# Swaps in a minibinder against Cas2

The target is the CRISPR-associated endonuclease Cas2 from *Mesomycoplasma moatsii*.

Target sequence: MRVMLMYDLPNSTSEENHYYSKFRSNIIKLGYIQLQQSIYVKIIQSKTLSNSHVEKIRKIIPPKGNIRIFIMTEYQFERGLILSGEINENEIINDDKRFRVI

Starting binder sequence: QRLSREAEREIRRLLRRLRDVVRDPGSERAVERVLRQMRRVQRVSSRRDERFFRLFQRQIRQLFEEARRNGDFEEFVEMLQGLTENFIEFVAQ

Predicted structure:
């Protein structure tokens, strides 16, 4: 199962930046990995979020903004389409020299 | 899902490499050893999702560079521990 966490947090002021940075680091400490800007995923073994995990998230929620969680199967996540912009600088498809990452 | 004996050994090595970073959080070499060991774990596991391995790799490198700029290596270590736990759960399922 995958937990998808999505957020929209203000970050225009110094105070807002503090809460934004703290929330980001706290979800990473909970094992969420960044999929893209403001979208994080975590792999879980069970079919549902535990009450203990939900309480950990509630304790780190900043005072302003929107935060949503969706749970999906591995199959549903794998069926997701990447339509553009998925590649980092180290993508071997963009390297003209040679395919050797295998 | 049950892990193979080989995957279990490589995960133990990963945890050892993680301890090296805890001891010396500013060491780029120690961080790169964690990343190389994650790749070994991914290769021997039944889950071969290179996209997720690249996400772990990218994020860990980004966090390390942030720690180098702001000096907060304690925060980096805590985040790396959380990401490593999630990676182990990923390869175990």
């Amino acid at each position: 199962m995958r937990v998808m966490l999505m957020y929209d947090l203000p970050n225009s002021t110094s105070e807002e930046n503090h809460y934004y940075s703290k929330f980001r680091s706290n979800i990473i400490k909970l094992g969420y990995i960044q999929l893209q800007q403001s979208i994080y995923v975590k792999i879980i073994q069970s079919k549902t979020l535990s009450n203990s995990h939900v309480e950990k998230i509630r304790k780190i929620i900043p005072p302003k903004g929107n935060i949503r969680i969706f749970i999906m199967t591995e199959y549903q996540f794998e069926r997701g389409l990447i339509l553009s912009g998925e590649i980092n600088e180290n993508e071997i498809i963009n390297d003209d020299k040679r395919f050797r990452v295998i | 899902q049950r892990l193979s004996r080989e995957a279990e050994r490589e995960i133990r090595r990963l945890l050892r490499r993680l301890r090296d970073v805890v001891r010396d959080p500013g060491s780029e070499r120690a961080v790169e050893r964690v990343l190389r060991q994650m790749r070994r774990v991914q290769r021997v596991s039944s889950r071969r999702d290179e996209r997720f391995f690249r996400l772990f790799q990218r994020q860990i490198r980004q966090l390390f560079e942030e720690a180098r700029r702001n000096g907060d290596f304690e925060e980096f270590v805590e985040m790396l521990q959380g990401l490593t736990e999630n990676f182990i759960e990923f390869v175990a399922q």

All structures and changes in binding described here are computed, not measured.

## Candidate 1: L55A

L55, on binder helix 3, rests against target I33. The alanine variant is predicted to bind about as tightly as the starting design, which is retained. A55 only grazes target I33 and N90, and the binder shifts position. Leucine's bulk apparently contributes little here.

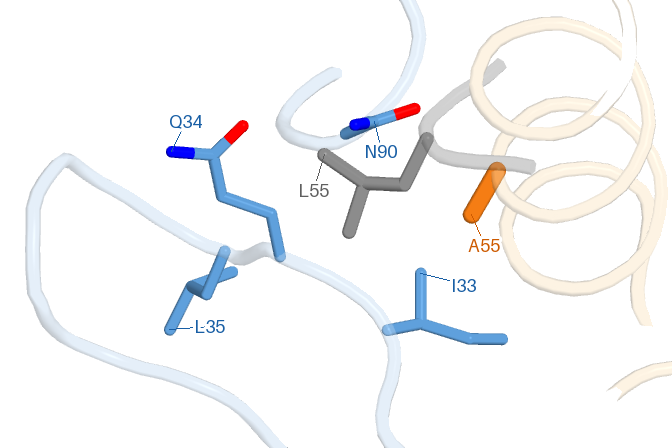
L55A near target I33, Q34, L35 and N90, with the old side chain gray, the new one orange and target residues blue. Only one of the repeated predictions is pictured each time, with dashes for its possible hydrogen bonds; a bond that most other predictions lack is treated as absent in the text.

## Candidate 2: R54H and E75A

R54, on binder helix 3, has no steady partner. E75, on helix 4, forms salt bridges with target K22 and K29 and a hydrogen bond with S25. With both swaps, predicted affinity holds, and neither is kept. H54 merely brushes target N90, and A75 target K29, suggesting that the glutamate's polar contacts are dispensable.

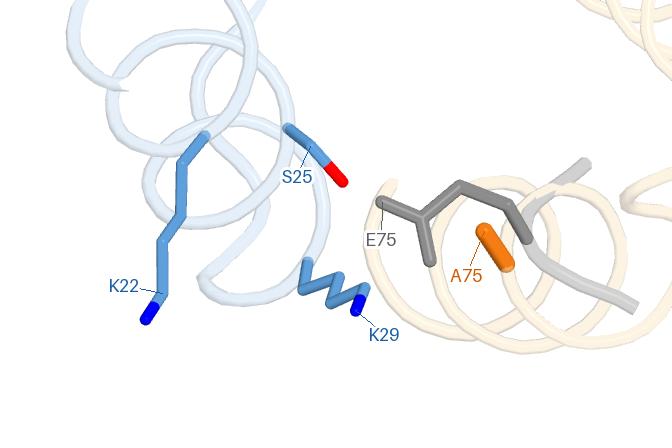
E75A beside target K22, S25 and K29.

## Candidate 3: L55S

Small, polar serine replaces the binder leucine lying against target I33. Modelled binding is essentially unchanged, so leucine stays. S55 scarcely reaches I33, again implying that this contact matters little.

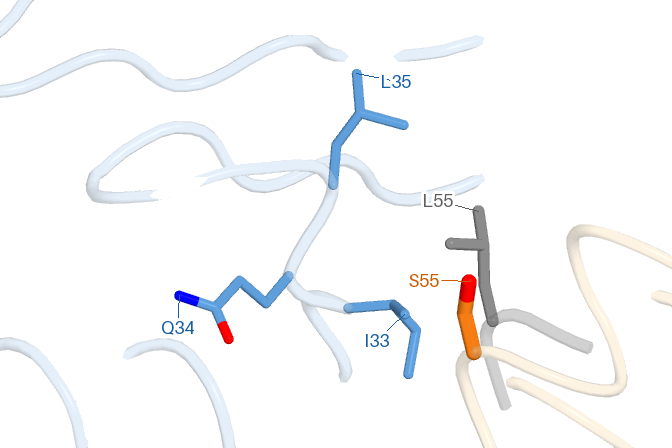
L55S beside target I33, Q34 and L35.

## Candidate 4: L55Y

The same leucine next to target I33 now becomes a larger, aromatic tyrosine. Predicted affinity comes out about even, and the swap is set aside. Y55 contacts target I33 and L35, while binder Q59 loses its packing against I33. The gain and loss may cancel.

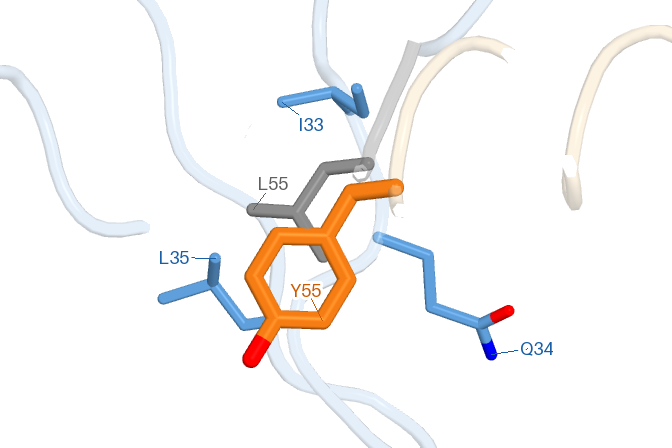
L55Y with target I33, Q34 and L35.

## Candidate 5: Q59I, L63W and N86M

Binder Q59 lies against target I33 and Q34, hydrogen-bonding to the Q34 backbone. Binder L63 touches target I28, and binder N86 hydrogen-bonds to the backbone of target G31. The starting design is expected to remain the better binder by far. The variant cannot be placed reliably on the target. Removing the hydrogen-bonding amides or crowding the interface with tryptophan could each be responsible.

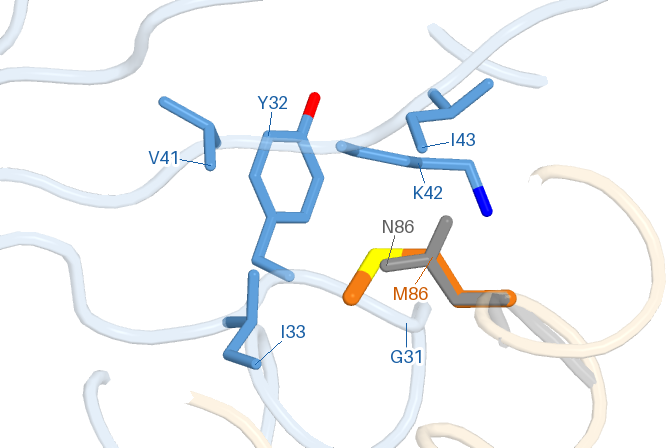
N86M, overlaid on the earlier design's pose, near target G31, Y32, I33 and I43.

## Candidate 6: R51L, F52I and L83K

Binder R51 grazes target I82, F52 contacts target R2 and I43, and L83, on helix 4, sits against target I28 and I33. What follows these swaps is a severe predicted loss of binding, with no dependable bound structure. Placing lysine's charge between isoleucines is a plausible cause, though the other swaps may contribute.

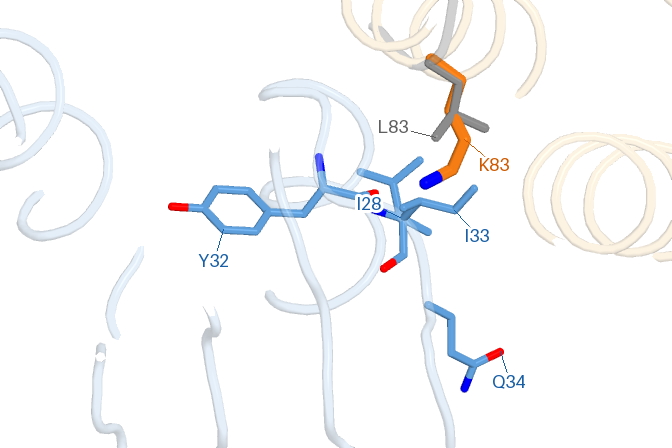
L83K, overlaid on the earlier design's pose, near target I28, Y32, I33 and Q34.

## Candidate 7: D49A and Q59E

Binder loop residue D49 has no steady contact, while Q59 hydrogen-bonds to the target's Q34 backbone. This variant is predicted to bind far less tightly than the starting design. The binder shifts, A49 stays unengaged, and E59 touches target I33 without the hydrogen bond. Charged glutamate cannot donate a hydrogen bond as glutamine can, which may explain the loss, although D49A is not tested alone.

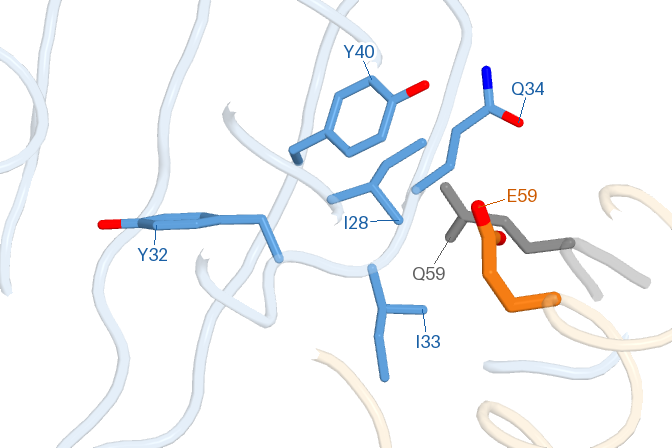
Q59E among target I28, Y32, I33, Q34 and Y40.

## Candidate 8: E66D

E66, on binder helix 3, forms a salt bridge with target R24. As a result of the swap to aspartate, predicted affinity decreases, so glutamate stays. D66 has no steady target contact. It carries the same charge but is one methylene shorter, probably too short to reach.

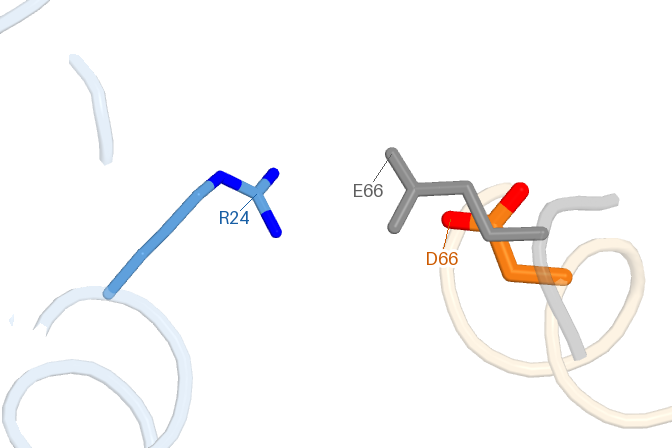
E66D opposite target R24.

## Candidate 9: Q59N

This swap shortens the binder glutamine that touches target I33 and Q34 and bonds to the Q34 backbone. Predicted binding improves, making this the best design so far. N59 preserves those contacts, and binder L55 now meets target L35. A shorter amide may let helix 3 settle closer while still donating the hydrogen bond, which isoleucine and glutamate cannot supply.

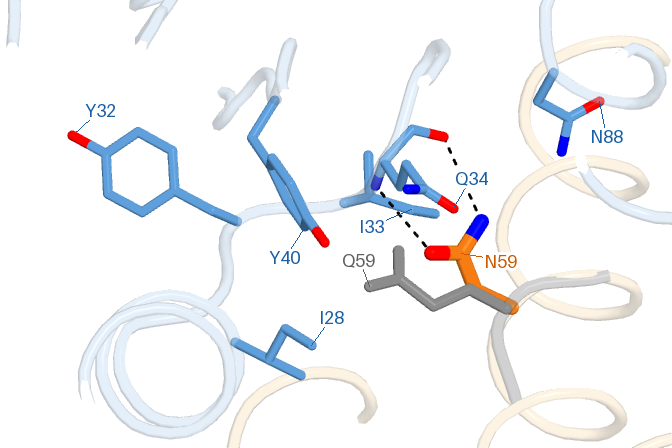
Q59N among target I28, Y32, I33, Q34, Y40 and N88.

## Candidate 10: F52M, F56W and E65R

On helix 3 of the Q59N design, F52 contacts target R2 and F77, F56 contacts target I33, and E65 has no steady partner. The variant's computed affinity comes out ahead, and all three swaps carry forward. M52 lies against target I43 and F77, W56 spans target I33 and I43, and R65 remains free. Better hydrophobic coverage is a likely reason, but no single swap can take the credit.

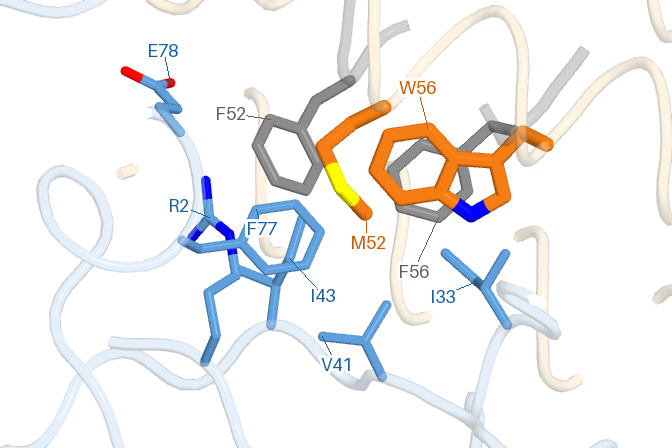
F52M and F56W near target R2, I33, I43 and F77.

## Candidate 11: N59D and E75H

Binder N59 bonds to the target's Q34 backbone, while binder E75 engages target S25 and K29. The best design so far is expected to outperform this variant by a wide margin. No reliable binding position emerges. Since position 75 tolerates alanine, suspicion falls on D59, which like glutamate lacks a hydrogen-bond donor, but histidine may carry its own cost.

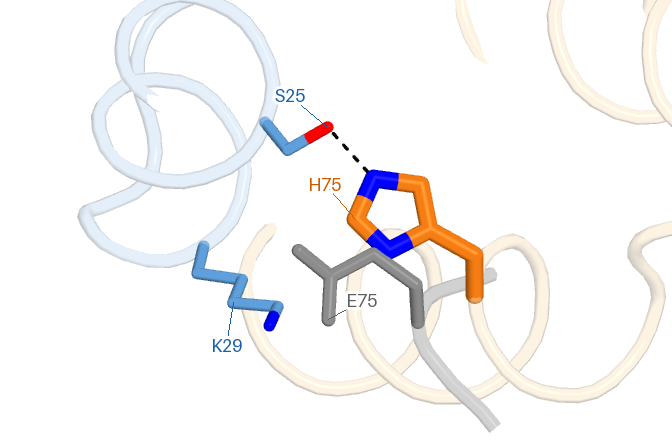
E75H beside target S25 and K29.

## Candidate 12: L55R, Q62V and L83K

Binder L55 touches target L35, Q62 skims target R24 and Q34, and L83 nestles against target I28, G31 and I33. The predicted consequence is a major impairment of binding, and the variant's placement is uncertain. L83K is shared with candidate 6, which strengthens the case against charge there without isolating it.

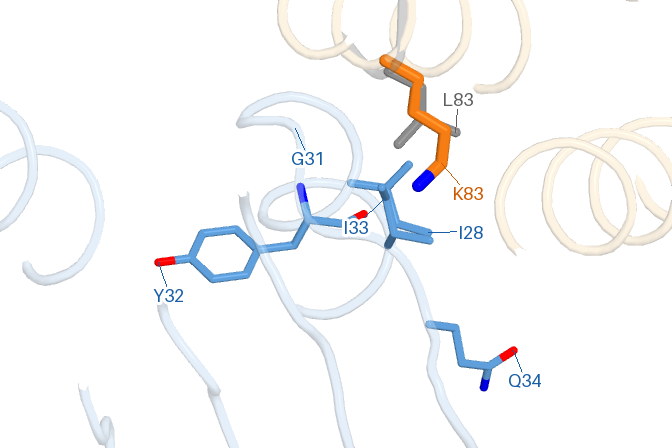
L83K, superimposed on the earlier design's pose, near target I28, G31 and I33.

## Candidate 13: R48K, Q62F and F90H

Binder loop residue R48 has no steady partner, Q62 skims target R24 and Q34, and F90, on helix 4, rests on target I43. This variant is predicted to bind much less tightly than the best design so far. K48 stays free, F62 grazes target R24, and H90 still touches I43. However, binder W56 loses target I43, and binder R51 loses target I82 and the F77 backbone. The more polar ring at 90 may unsettle neighboring packing, though the swaps cannot be separated.

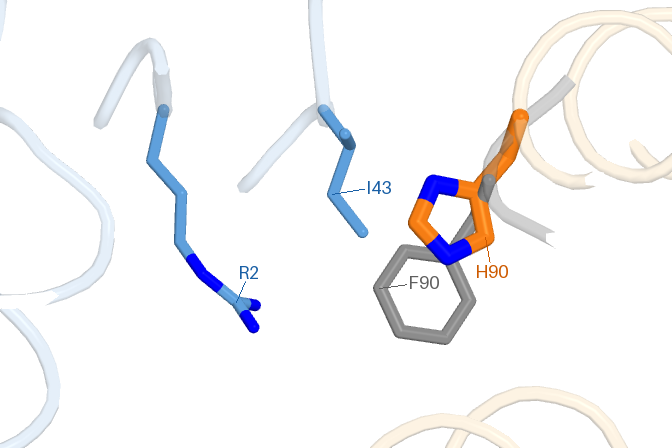
F90H beside target R2 and I43.

## Candidate 14: E50M, L83H and F90Y

Binder E50 lacks a steady contact, L83 meets target I28, G31 and I33, and F90 meets target I43. With these swaps, computed affinity falls sharply. M50 is unengaged, while H83 and Y90 still reach their isoleucines. Binder M52 gains target R2, but binder R47 loses its salt bridge to target E74, and binder E75 its packing against target S25. Polar groups on hydrophobic surfaces may be costly even when contact persists.

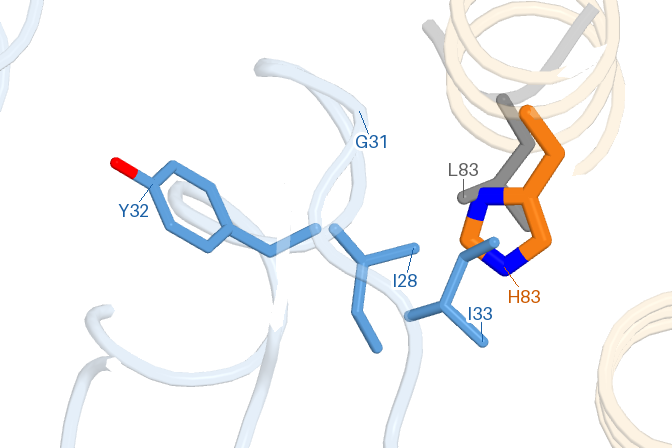
L83H among target I28, G31, Y32 and I33.

## Candidate 15: D49Y, F90Y and Q93N

Binder D49 now forms a salt bridge with target R2, close to the target's like-charged E74 and E78. Binder F90 touches target I43, and the terminal Q93 touches target Q45. Modelled binding is greatly reduced. Y90 and N93 keep their partners, but Y49 has none and the binder shifts. Its R47 loses target E74, and its R51 loses the target's F77 backbone. Disturbed loop contacts, the added hydroxyl at 90, or both may be responsible.

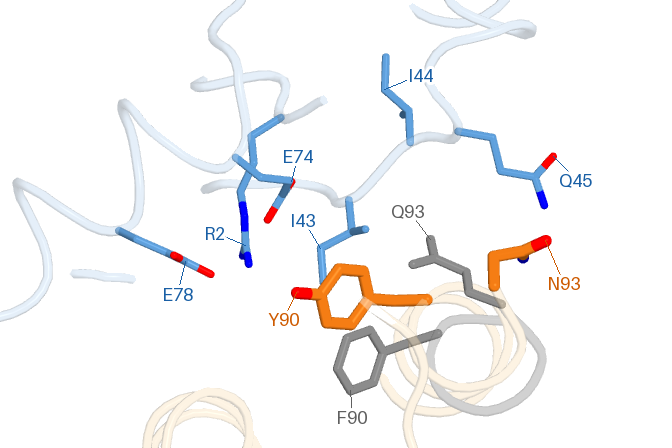
F90Y and Q93N near target R2, I43, I44 and Q45.

## Candidate 16: E32R and E89V

E32, on binder helix 2, has no steady target contact, while E89, on helix 4, makes a backbone hydrogen bond with target Q45. Set against the best design so far, predicted affinity comes out ahead, and both swaps are kept. R32 stays unengaged and V89 settles against target I43, although binder R51 loses its bond to the target's F77 backbone. Valine plausibly extends the hydrophobic interface, but the pair's more positive charge could also help.

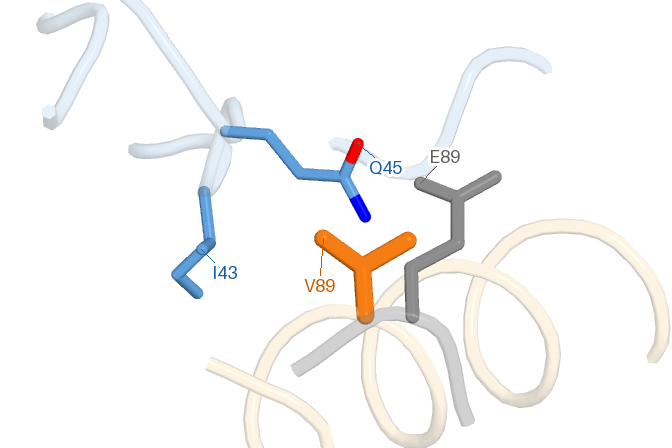
E89V beside target I43 and Q45.

## Candidate 17: E75W and F90D

Binder E75 engages target S25 and K29, and binder F90 covers target I43. The best design so far is expected to remain much the stronger binder. The variant docks differently, with D90 forming salt bridges to target K42 and K56 and W75 just brushing target S25. A carboxylate probably suits I43 poorly, and the new ion pairs do not appear to compensate for the combined changes.

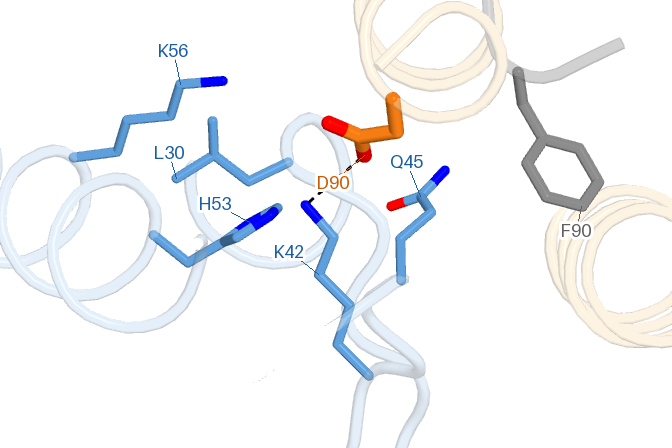
F90D, with the old binder overlaid on the new pose, near target K42, Q45, H53 and K56.

## Candidate 18: E50H, E75H and M79Q

Binder E50 now touches target N90, E75 pairs with target S25 and K29, and M79, on helix 4, lies across target S25, I28 and K29. A large loss of predicted binding follows, and the swaps are dropped. The binder shifts and H50 disengages. H75 hydrogen-bonds to target K29, and Q79 to target S25 while still touching I28 and K29. These bonds may not repay the loss of methionine's hydrophobic character, though no swap is isolated.

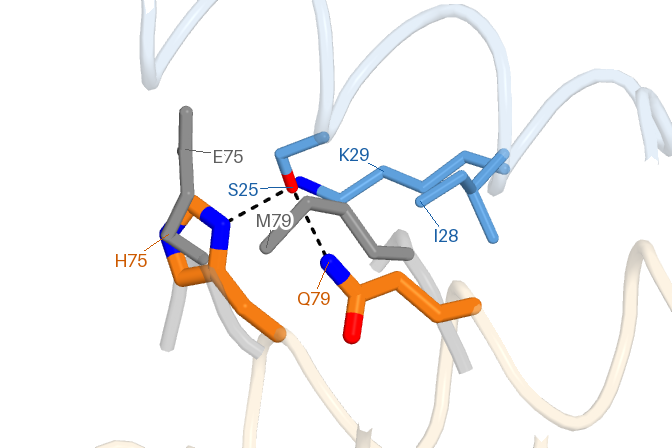
M79Q and E75H beside target S25, I28 and K29.

## The resulting design

Candidate 16 is the overall best. It carries E32R, F52M, F56W, Q59N, E65R and E89V, and is predicted to bind far better than the start, with a confidently modelled interface.

Final sequence: QRLSREAEREIRRLLRRLRDVVRDPGSERAVRRVLRQMRRVQRVSSRRDERMFRLWQRNIRQLFREARRNGDFEEFVEMLQGLTENFIVFVAQ

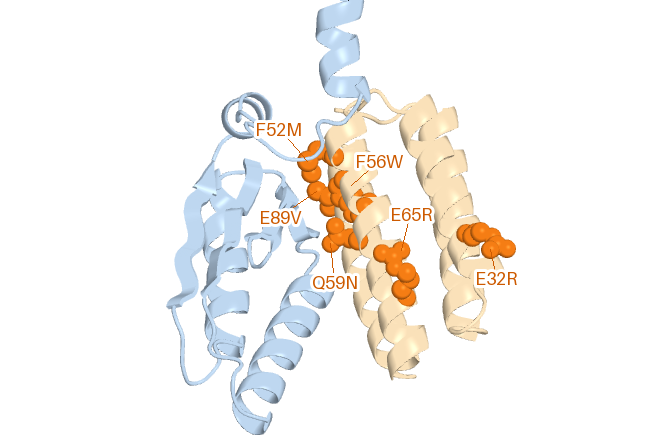
The whole final complex, with the target pale blue, the binder pale orange and side chains that differ from the start as orange spheres.

## What this target wants from a binder

The predictions favor a hydrophobic face on binder helices 3 and 4. L63, M79 and L83 cover target I28; L83 and W56 meet target I33; W56, V89 and F90 surround target I43; and M52 reaches target F77.

They also favor polar side chains of suitable length, as single swaps show: a short, neutral asparagine at binder position 59 for the target's Q34 backbone, and a glutamate at 66 long enough to reach target R24. Binder position 55 accepts alanine, serine or tyrosine, and the salt bridges at 75 appear optional.

The predictions argue against acidic residues at binder position 59 and against more polar or charged residues at 79, 83 and 90, although that evidence comes entirely from combined swaps.